# A nanobody interface on a phage tail fiber

An asparagine, able both to donate and to accept hydrogen bonds, sits near a leucine on the strands of the target, a tail fiber protein from unclassified Caudoviricetes. The binder is a 112-residue nanobody, and each chain is numbered sequentially, without an antibody numbering scheme. All structures and binding outcomes are computed, and none has been measured.

Target sequence: MLYRIQSTALGQSGNTLLILPNATITVRDANGDLARLYADPDEITEIPNPTLSDAAGGYDFYVEYGDYYDITVALNGQSVDDRVYPIDMGLGARVDAAAATATEQAGIATTKAGESNASAVTSQAWAESDTAPGDPGTKSAKTWAGEAAGDATAAAGSAAKAELFDGPKFNTIALMALYEDAKAGDVATVLSAFNGGVEHFDWIEGVA

Starting nanobody: EVQLVESGGGLVQAGGSLRLSCVASGISISNDKLAWYRQPPGNERDWVATISDDGTNYADSVKGRFTVSRDNAKNTLYLQMNSLEPEDTATYYCWDFTNQIWGQGTLVTVSS

Here is the predicted structure of the unmutated complex.
């Protein structure tokens, strides 16, 4: 795709602008070399450089995109110079749009990262907090595990006491059959002296 | 096939004359805007002369020495070059603005 240069050759006579038919139009690139000029945007037909303005003083041709071109309009031994910058203005707008999209996506990523961090903090509280990780009365997994360990210790202590009493007063028959030797950590105690009044002192059950 | 073919170039002494011809085939050049260009050895292409229905125009460097004309019956563009100078040494090309085609060129060498 080529850049279009379309203009009118003008001269000045006092305060009046004049159209310059058949003025010589010379186009040089940034290296000072004659530019290649085309009649069409597809590079099919190369036209002369220098070329001439038409009967209305117009000139209209295509050049490659590049740094800049110097245009000299000459007639009757006089000349005027101008410089054009064949920049694709549509590219600038597309770059700006892409930059805006990238900025929006970075903002979304930052928000998502913040949400992920908040979730991680919440998850850690439910795992490890010494205080209620949610509503009042809730307990972390660490707190539950600590309470279960304490209950197991208490049950072992109760079993040790039961061994120190002077002989078991069970009522006593069925529970003597259930009571094997207390082992470290495994203790069963029957504390009910009455068939109808069974109390559930389940120190073994103190495992959560 | 559409083409322009230049002829009439050659070696000539300074102060001499040559007439170049540009013969069109496959198209008519009657009433076309036509031009002569030249490219000196190792130098950039220069405009020389133009002929159209509105008349003729010449570069300052050749004005008064060169005359552009055409013969519609022969479908031919001419360049009469008089009072030739060594600086006129170049390959001469014809160009048709209407059909946008170049000729192949003819070499003119002017010796001192």
């Amino acid at each position: 795709m080529l850049y279009r240069i379309q203009s009118t050759a003008l001269g000045q006579s006092g305060n009046t602008l004049l159209i310059l038919p058949n003025a010589t139009i010379t186009v040089r690139d940034a290296n000072g070399d004659l530019a290649r000029l085309y009649a069409d945007p597809d590079e099919i037909t190369e036209i002369p450089n220098p070329t001439l303005s038409d009967a209305a003083g117009g000139y209209d041709f295509y050049v490659e995109y590049g740094d800049y071109y110097d245009i000299t309009v000459a007639l009757n031994g006089q000349s005027v110079d101008d410089r054009v910058y064949p920049i694709d203005m549509g590219l600038g707008a597309r770059v700006d749009a892409a930059a805006a999209t990238a900025t929006e996506q970075a903002g979304i990523a930052t928000t998502k990262a913040g949400e992920s961090n908040a979730s991680a903090v919440t998850s850690q509280a439910w795992a490890e907090s010494d205080t209620a990780p949610g509503d009042p009365g809730t307990k972390s997994a660490k707190t539950w595990a600590g309470e279960a360990a304490g209950d197991a210790t208490a049950a072992a202590g109760s079993a040790a006491k039961a061994e120190l009493f002077d002989g078991p007063k069970f009522n006593t028959i069925a529970l003597m059959a259930l009571y094997e030797d207390a082992k470290a950590g495994d203790v069963a105690t029957v504390l009910s002296a009455f068939n109808g009044g069974v109390e559930h002192f389940d120190w073994i059950e103190g495992v959560a | 096939e559409v083409q322009l073919v230049e002829s009439g170039g050659g070696l000539v002494q300074a102060g001499g004359s040559l007439r170049l011809s540009c013969v069109a085939s496959g198209i008519s050049i009657s009433n076309d805007k036509l031009a002569w260009y030249r490219q000196p050895p190792g130098n950039e292409r220069d405009w020389v002369a133009t002929i159209s229905d509105d008349g003729t125009n010449y570069a300052d460097s050749v004005k008064g020495r060169f005359t552009v004309s055409r013969d519609n019956a022969k479908n031919t563009l001419y360049l009469q070059m008089n009072s030739l100078e060594p600086e006129d040494t170049a390959t001469y090309y014809c160009w048709d603005f209407t059909n946008q085609i170049w000729g192949q060129g003819t070499l003119v060498t002017v010796s001192s």

Each variant is made from the working design, the best so far, and compared with it. Mutations are always in the binder.

## The CDR loops around target Asn22 and Leu52

The first variant combines Lys33 to Gln in CDR1, Gly55 to Asn in CDR2 and Gln100 to Asn in CDR3. Lys33 hydrogen-bonds to target Asn22 and rests on Leu52, Gly55 has no lasting contact, and Gln100 lies against target Thr45. The variant is predicted to outperform the start and becomes the working design. Gln33 keeps the Asn22 bond and adds one to the target's Ser53 backbone, Asn100 bonds to its Glu46 backbone, and Asn55 grazes Asn22. The backbone bonds may help, but no single mutation can be credited.

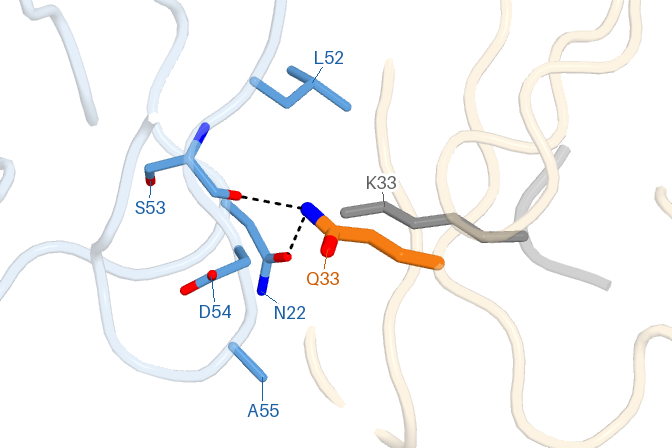
Lys33 (gray) to Gln (orange), with target residues including Asn22, Leu52 and Ser53 in blue. Here and below, any dashes link polar atoms that lie close in one sampled model; some don't hold up in repeat predictions, and the text doesn't count them.

Ser28 to Thr, Gln33 to Tyr and Asn55 to Gly alter a CDR1 residue without steady contact and two that meet target Asn22. Following these mutations, predicted binding is far worse, and no reliable pose emerges. Tyrosine may be too bulky, though its effect is not isolated.

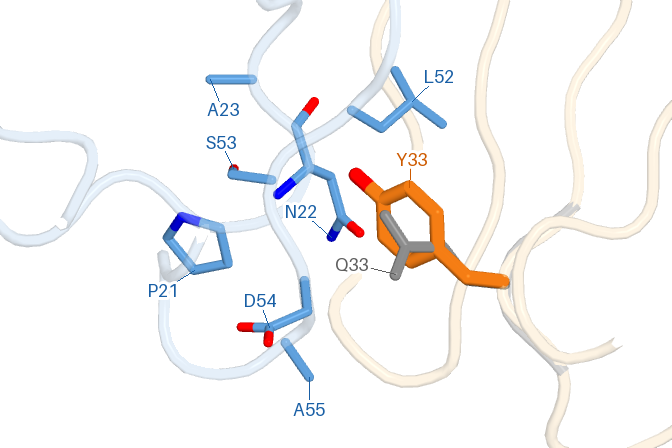
Gln33 to Tyr, overlaid on the earlier pose, near target Asn22, Leu52 and Ser53.

Thr50 to Ser removes a methyl group from a CDR2 residue that only brushes target Asn22 and Leu52. Modelled engagement intensifies greatly, and the mutation is carried forward. Ser50 hydrogen-bonds to Asn22 through both backbone and side chain and sits against Leu52, while binder Ser52 and Asn55 gain contacts with Asn22. The smaller residue probably lets the loop settle closer.

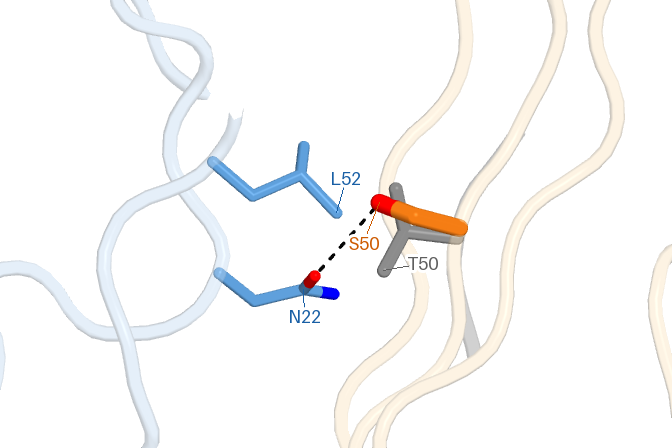
Thr50 to Ser, with target Asn22 and Leu52.

Ser50 to Asn comes with Phe97 to Ala and Asn100 to Val. Beforehand, Ser50 bonds to target Asn22, Phe97 in CDR3 covers target Leu52 and Asp54, and Asn100 bonds to the Glu46 backbone. With these included, the binder is expected to fall far below the working design. Asn50 still bonds to Asn22 and Val100 meets target Thr45, but Ala97 loses steady contact. The missing ring is one plausible cause.

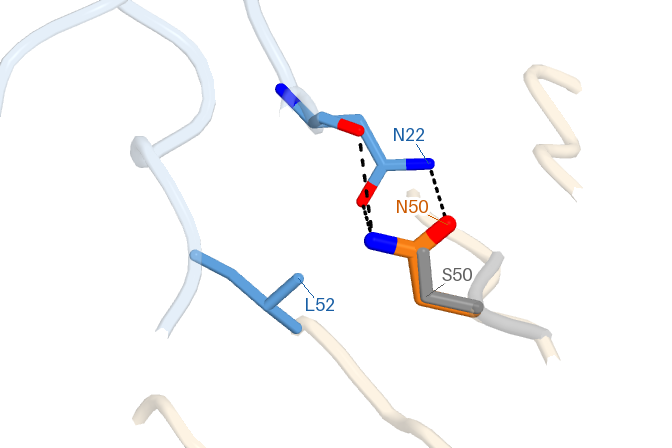
Ser50 to Asn, with target Asn22 and Leu52.

Gln33 to Leu replaces the amide that bonds to target Asn22 and Ser53. The prediction is that this leaves the binder holding far less tightly. No dependable pose is found, plausibly because leucine's side chain cannot form those hydrogen bonds.

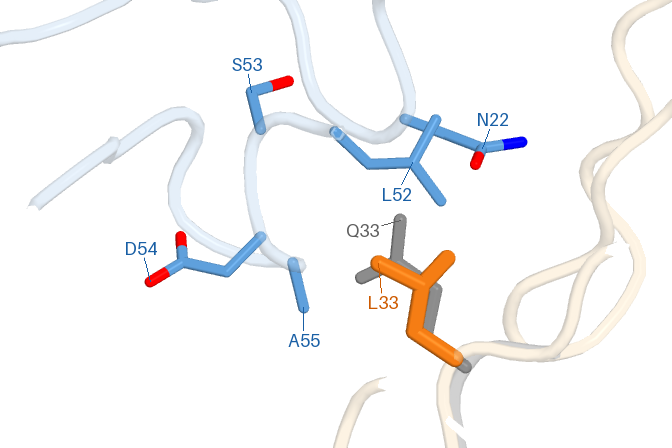
Gln33 to Leu, overlaid on the earlier pose, near target Asn22, Leu52 and Ser53.

## The flanks at target Leu75 and Asp54

Asn57 to Leu, Phe97 to Ser and Asn100 to Gly come together. Asn57 in CDR2 bonds to the target's Asn22 backbone and leans on Leu75, while the CDR3 pair meets target Leu52, Asp54 and Glu46. This variant is dropped, with far worse computed binding. Without a trustworthy pose, the loss cannot be traced to any one contact.

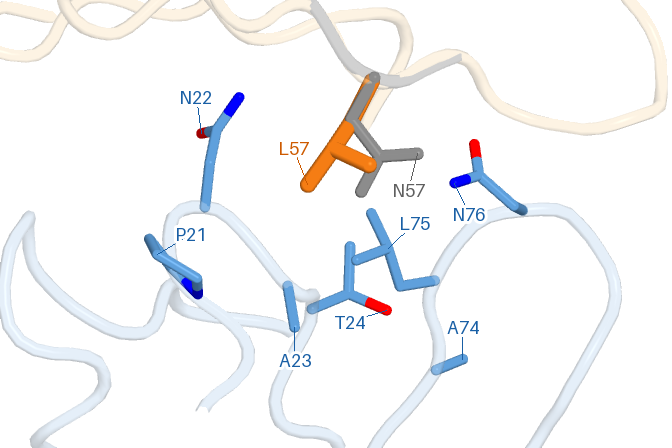
Asn57 to Leu, overlaid on the earlier pose, near target Asn22 and Leu75.

Asn57 to Tyr alone changes the same link to target Asn22 and Leu75. On assessment, the binder is predicted to underperform the working design by a wide margin. Tyr57 touches both residues but lacks the backbone bond, and binder Ser50 loses its bonds to Asn22. The ring seems to disturb the neighbouring network.

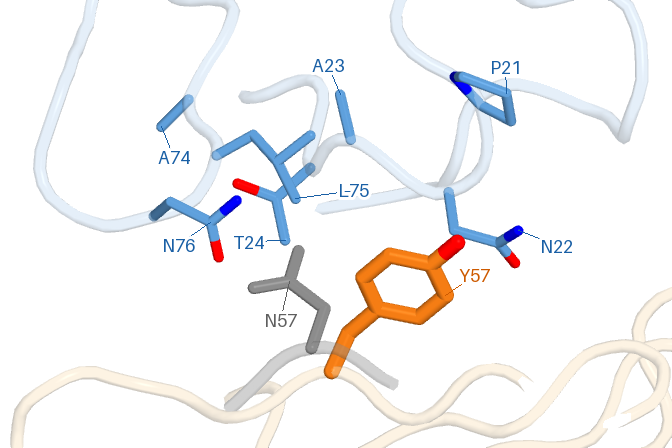
Asn57 to Tyr, with target Asn22, Leu75 and Asn76.

Phe97 to His puts a smaller, polar ring in place of the one covering target Leu52 and Asp54. After this mutation, the target is expected to be bound less well. His97 hydrogen-bonds to the Leu52 backbone, which apparently does not repay the lost packing.

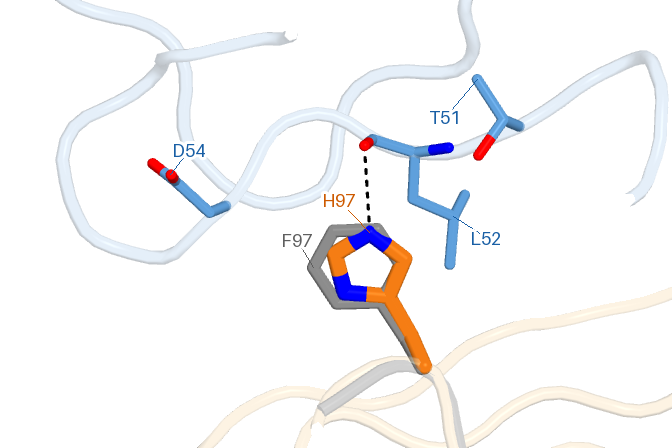
Phe97 to His, with target Thr51, Leu52 and Asp54.

Ser50 to His, Thr56 to Lys and Asn100 to Ile replace residues that respectively bond to target Asn22, graze it, and bond to target Glu46. Computed engagement wanes sharply, and the binder cannot be placed with confidence. Crowding at position 50 is possible, but the mutations cannot be separated.

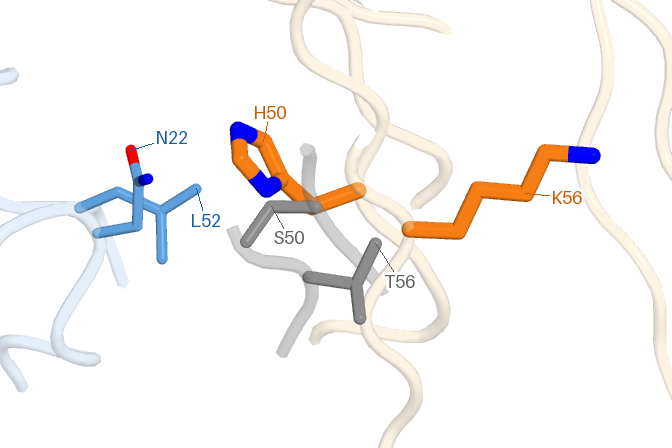
Ser50 to His and Thr56 to Lys, with target Asn22 and Leu52.

Phe97 to Asn exchanges the ring over target Leu52 and Asp54 for a short amide. As long as it is included, the binder is predicted to trail the working design badly. Asn97 only skims target Thr51 and Leu52, and binder Ser50 loses its backbone bond to Asn22, suggesting that the ring also steadies nearby contacts.

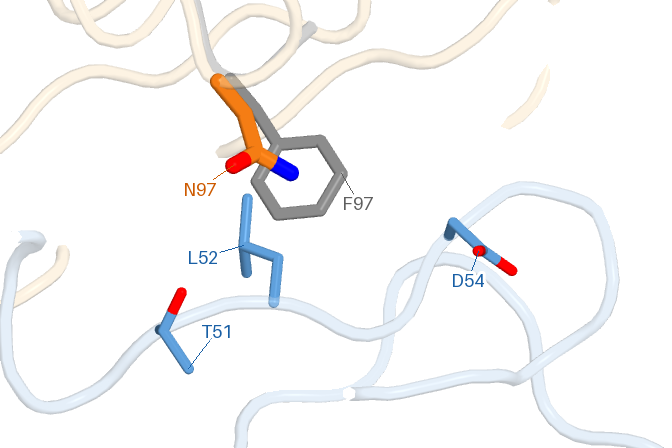
Phe97 to Asn, with target Thr51, Leu52 and Asp54.

## The rim at target Pro21 and the centre of the site

Asp54 to Ser, in the binder's CDR2, removes a charged side chain with no steady target contact. The mutation leaves the binder with tighter predicted binding and joins the working design. Ser54 merely brushes target Pro21, but binder Asn55 gains a hydrogen bond to target Asn22, and the backbone of binder Thr56 gains one to target Asn76. The benefit looks indirect, as though the loop seats better without the carboxylate.

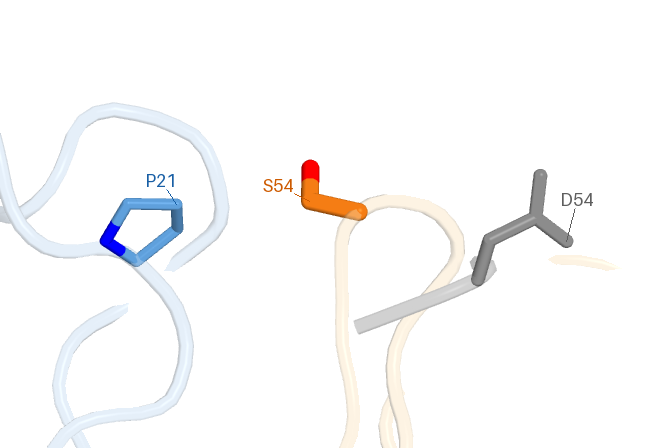
Binder Asp54 to Ser beside target Pro21, with the old binder overlaid on the new pose.

Phe97 to Leu keeps a hydrophobic residue where the ring meets target Leu52 and Asp54. The variant is set aside, as its modelled binding is far worse. No reliable pose results, which suggests that hydrophobicity is insufficient without phenylalanine's broad, flat face.

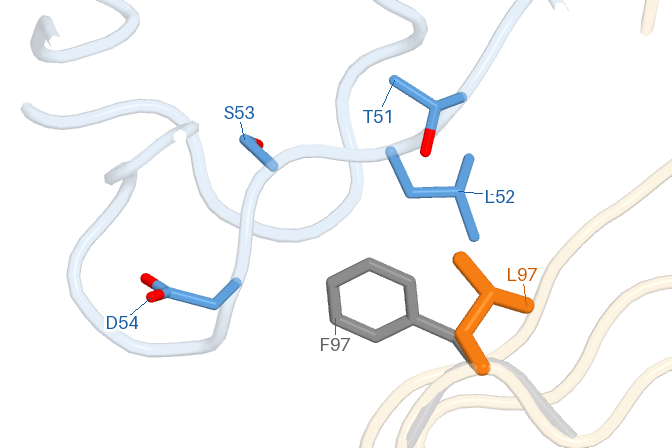
Phe97 to Leu, overlaid on the earlier pose, near target Leu52 and Asp54.

Gln33 to Tyr, Ser50 to Thr and Asn55 to Gly each replace a hydrogen-bond partner of target Asn22. Assessed together, they are predicted to underperform the working design severely. The pose is uncertain, and disruption of the network around Asn22 is a likely explanation.

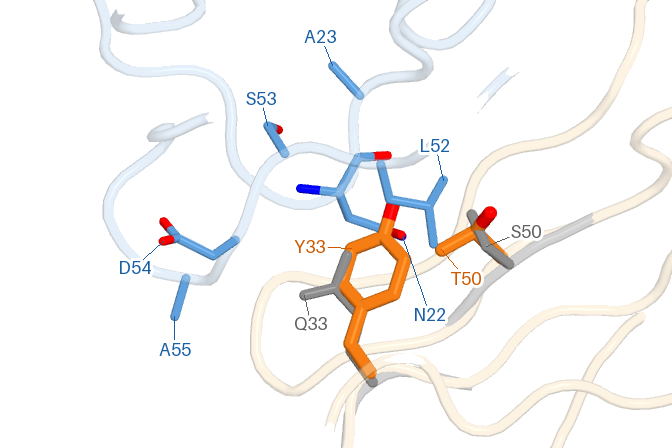
Gln33 to Tyr and Ser50 to Thr, overlaid on the earlier pose, near target Asn22 and Leu52.

Gln33 to Leu recurs with Ser54 present, where the glutamine bonds to target Asn22 and Ser53 and lies against Asn22 and Leu52. Following the mutation, expected binding is again far worse, with no dependable pose. The change in CDR2 apparently does not relieve the need for a polar residue here.

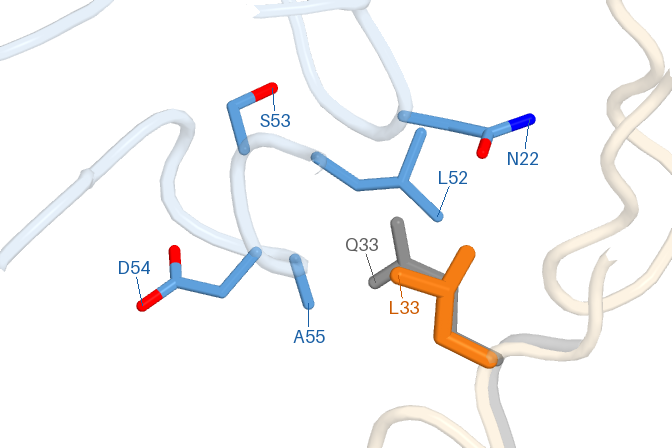
Gln33 to Leu, overlaid on the earlier pose, beside target Asn22, Leu52 and Ser53.

Trp95 to Val shrinks a CDR3 residue that spans target Pro48 and Leu52. Predicted engagement falls steeply, and no convincing pose is found. Valine is probably too short to bridge these nonpolar residues.

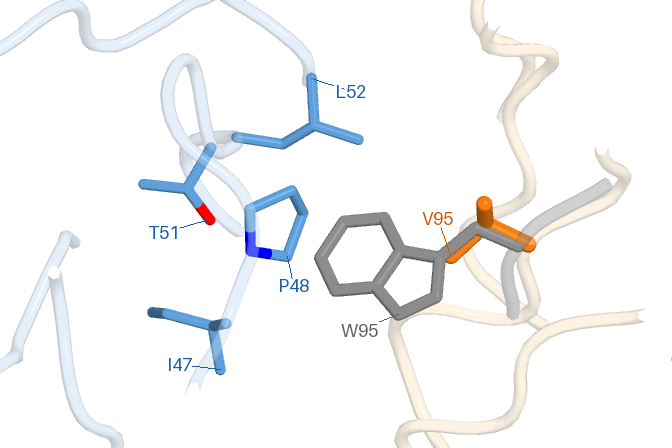
Trp95 to Val, overlaid on the earlier pose, near target Pro48 and Leu52.

Ser54 to Leu enlarges the residue that brushes target Pro21. With it included, the binder is expected to track the working design closely, so serine stays. Leu54 rests against target Pro21 and Ala55 without evident benefit, consistent with the earlier gain coming from removal of aspartate.

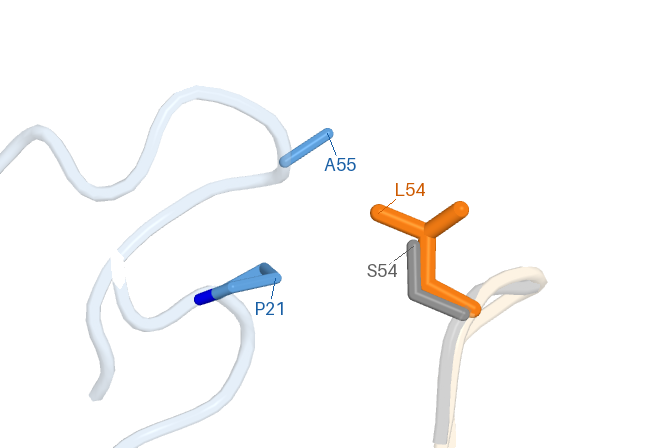
Ser54 to Leu, with target Pro21 and Ala55.

Asn57 to His replaces an amide that now bonds to the target backbone at Asn22, Ala74 and Asn76 and touches Leu75. In the model, this leaves the binder holding far less tightly. His57 contacts Asn22 and Leu75 without those bonds, and binder Ser50 and Asn55 also lose hydrogen bonds. As with tyrosine, a ring seems to displace the loop.

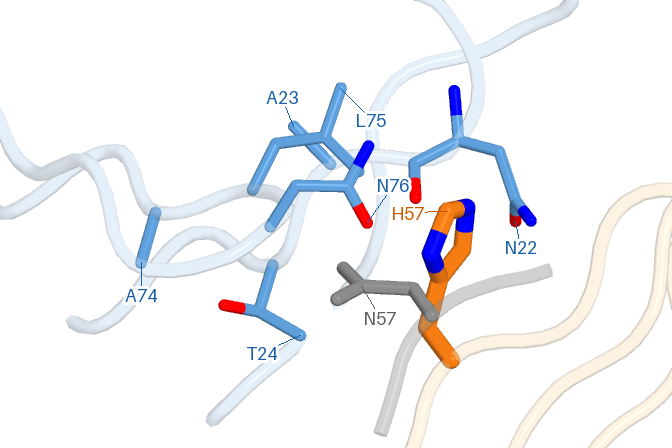
Asn57 to His, with target Asn22, Ala74, Leu75 and Asn76.

## The whole interface

The best design carries Lys33 to Gln, Thr50 to Ser, Asp54 to Ser, Gly55 to Asn and Gln100 to Asn. It is predicted to bind far better than the start, with a confidently modelled interface.

Final sequence: EVQLVESGGGLVQAGGSLRLSCVASGISISNDQLAWYRQPPGNERDWVASISDSNTNYADSVKGRFTVSRDNAKNTLYLQMNSLEPEDTATYYCWDFTNNIWGQGTLVTVSS

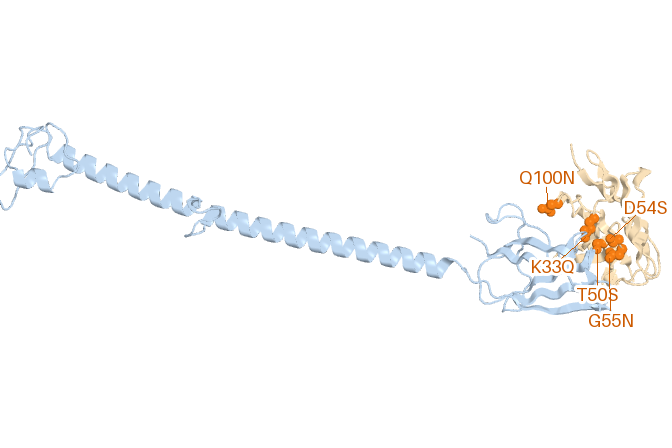
The final complex, with the target pale blue, the binder pale orange and the side chains that differ from the start as orange spheres.

The predictions favor surrounding target Asn22 with neutral hydrogen-bonding side chains: binder Gln33, a small Ser50, and Asn57, which also reaches the target backbone around Leu75. Binder Asn55 joins this network, although neither it nor Asn100 is tested alone. Over target Pro48 and Leu52, they favor large aromatics, namely binder Trp95 and Phe97, with framework Tyr37 and Trp102 also against Pro48. Binder position 54 accepts serine or leucine, with aspartate less favored. The predictions argue against leucine at 33, added bulk at 50, rings at 57, and smaller side chains at 95 or 97.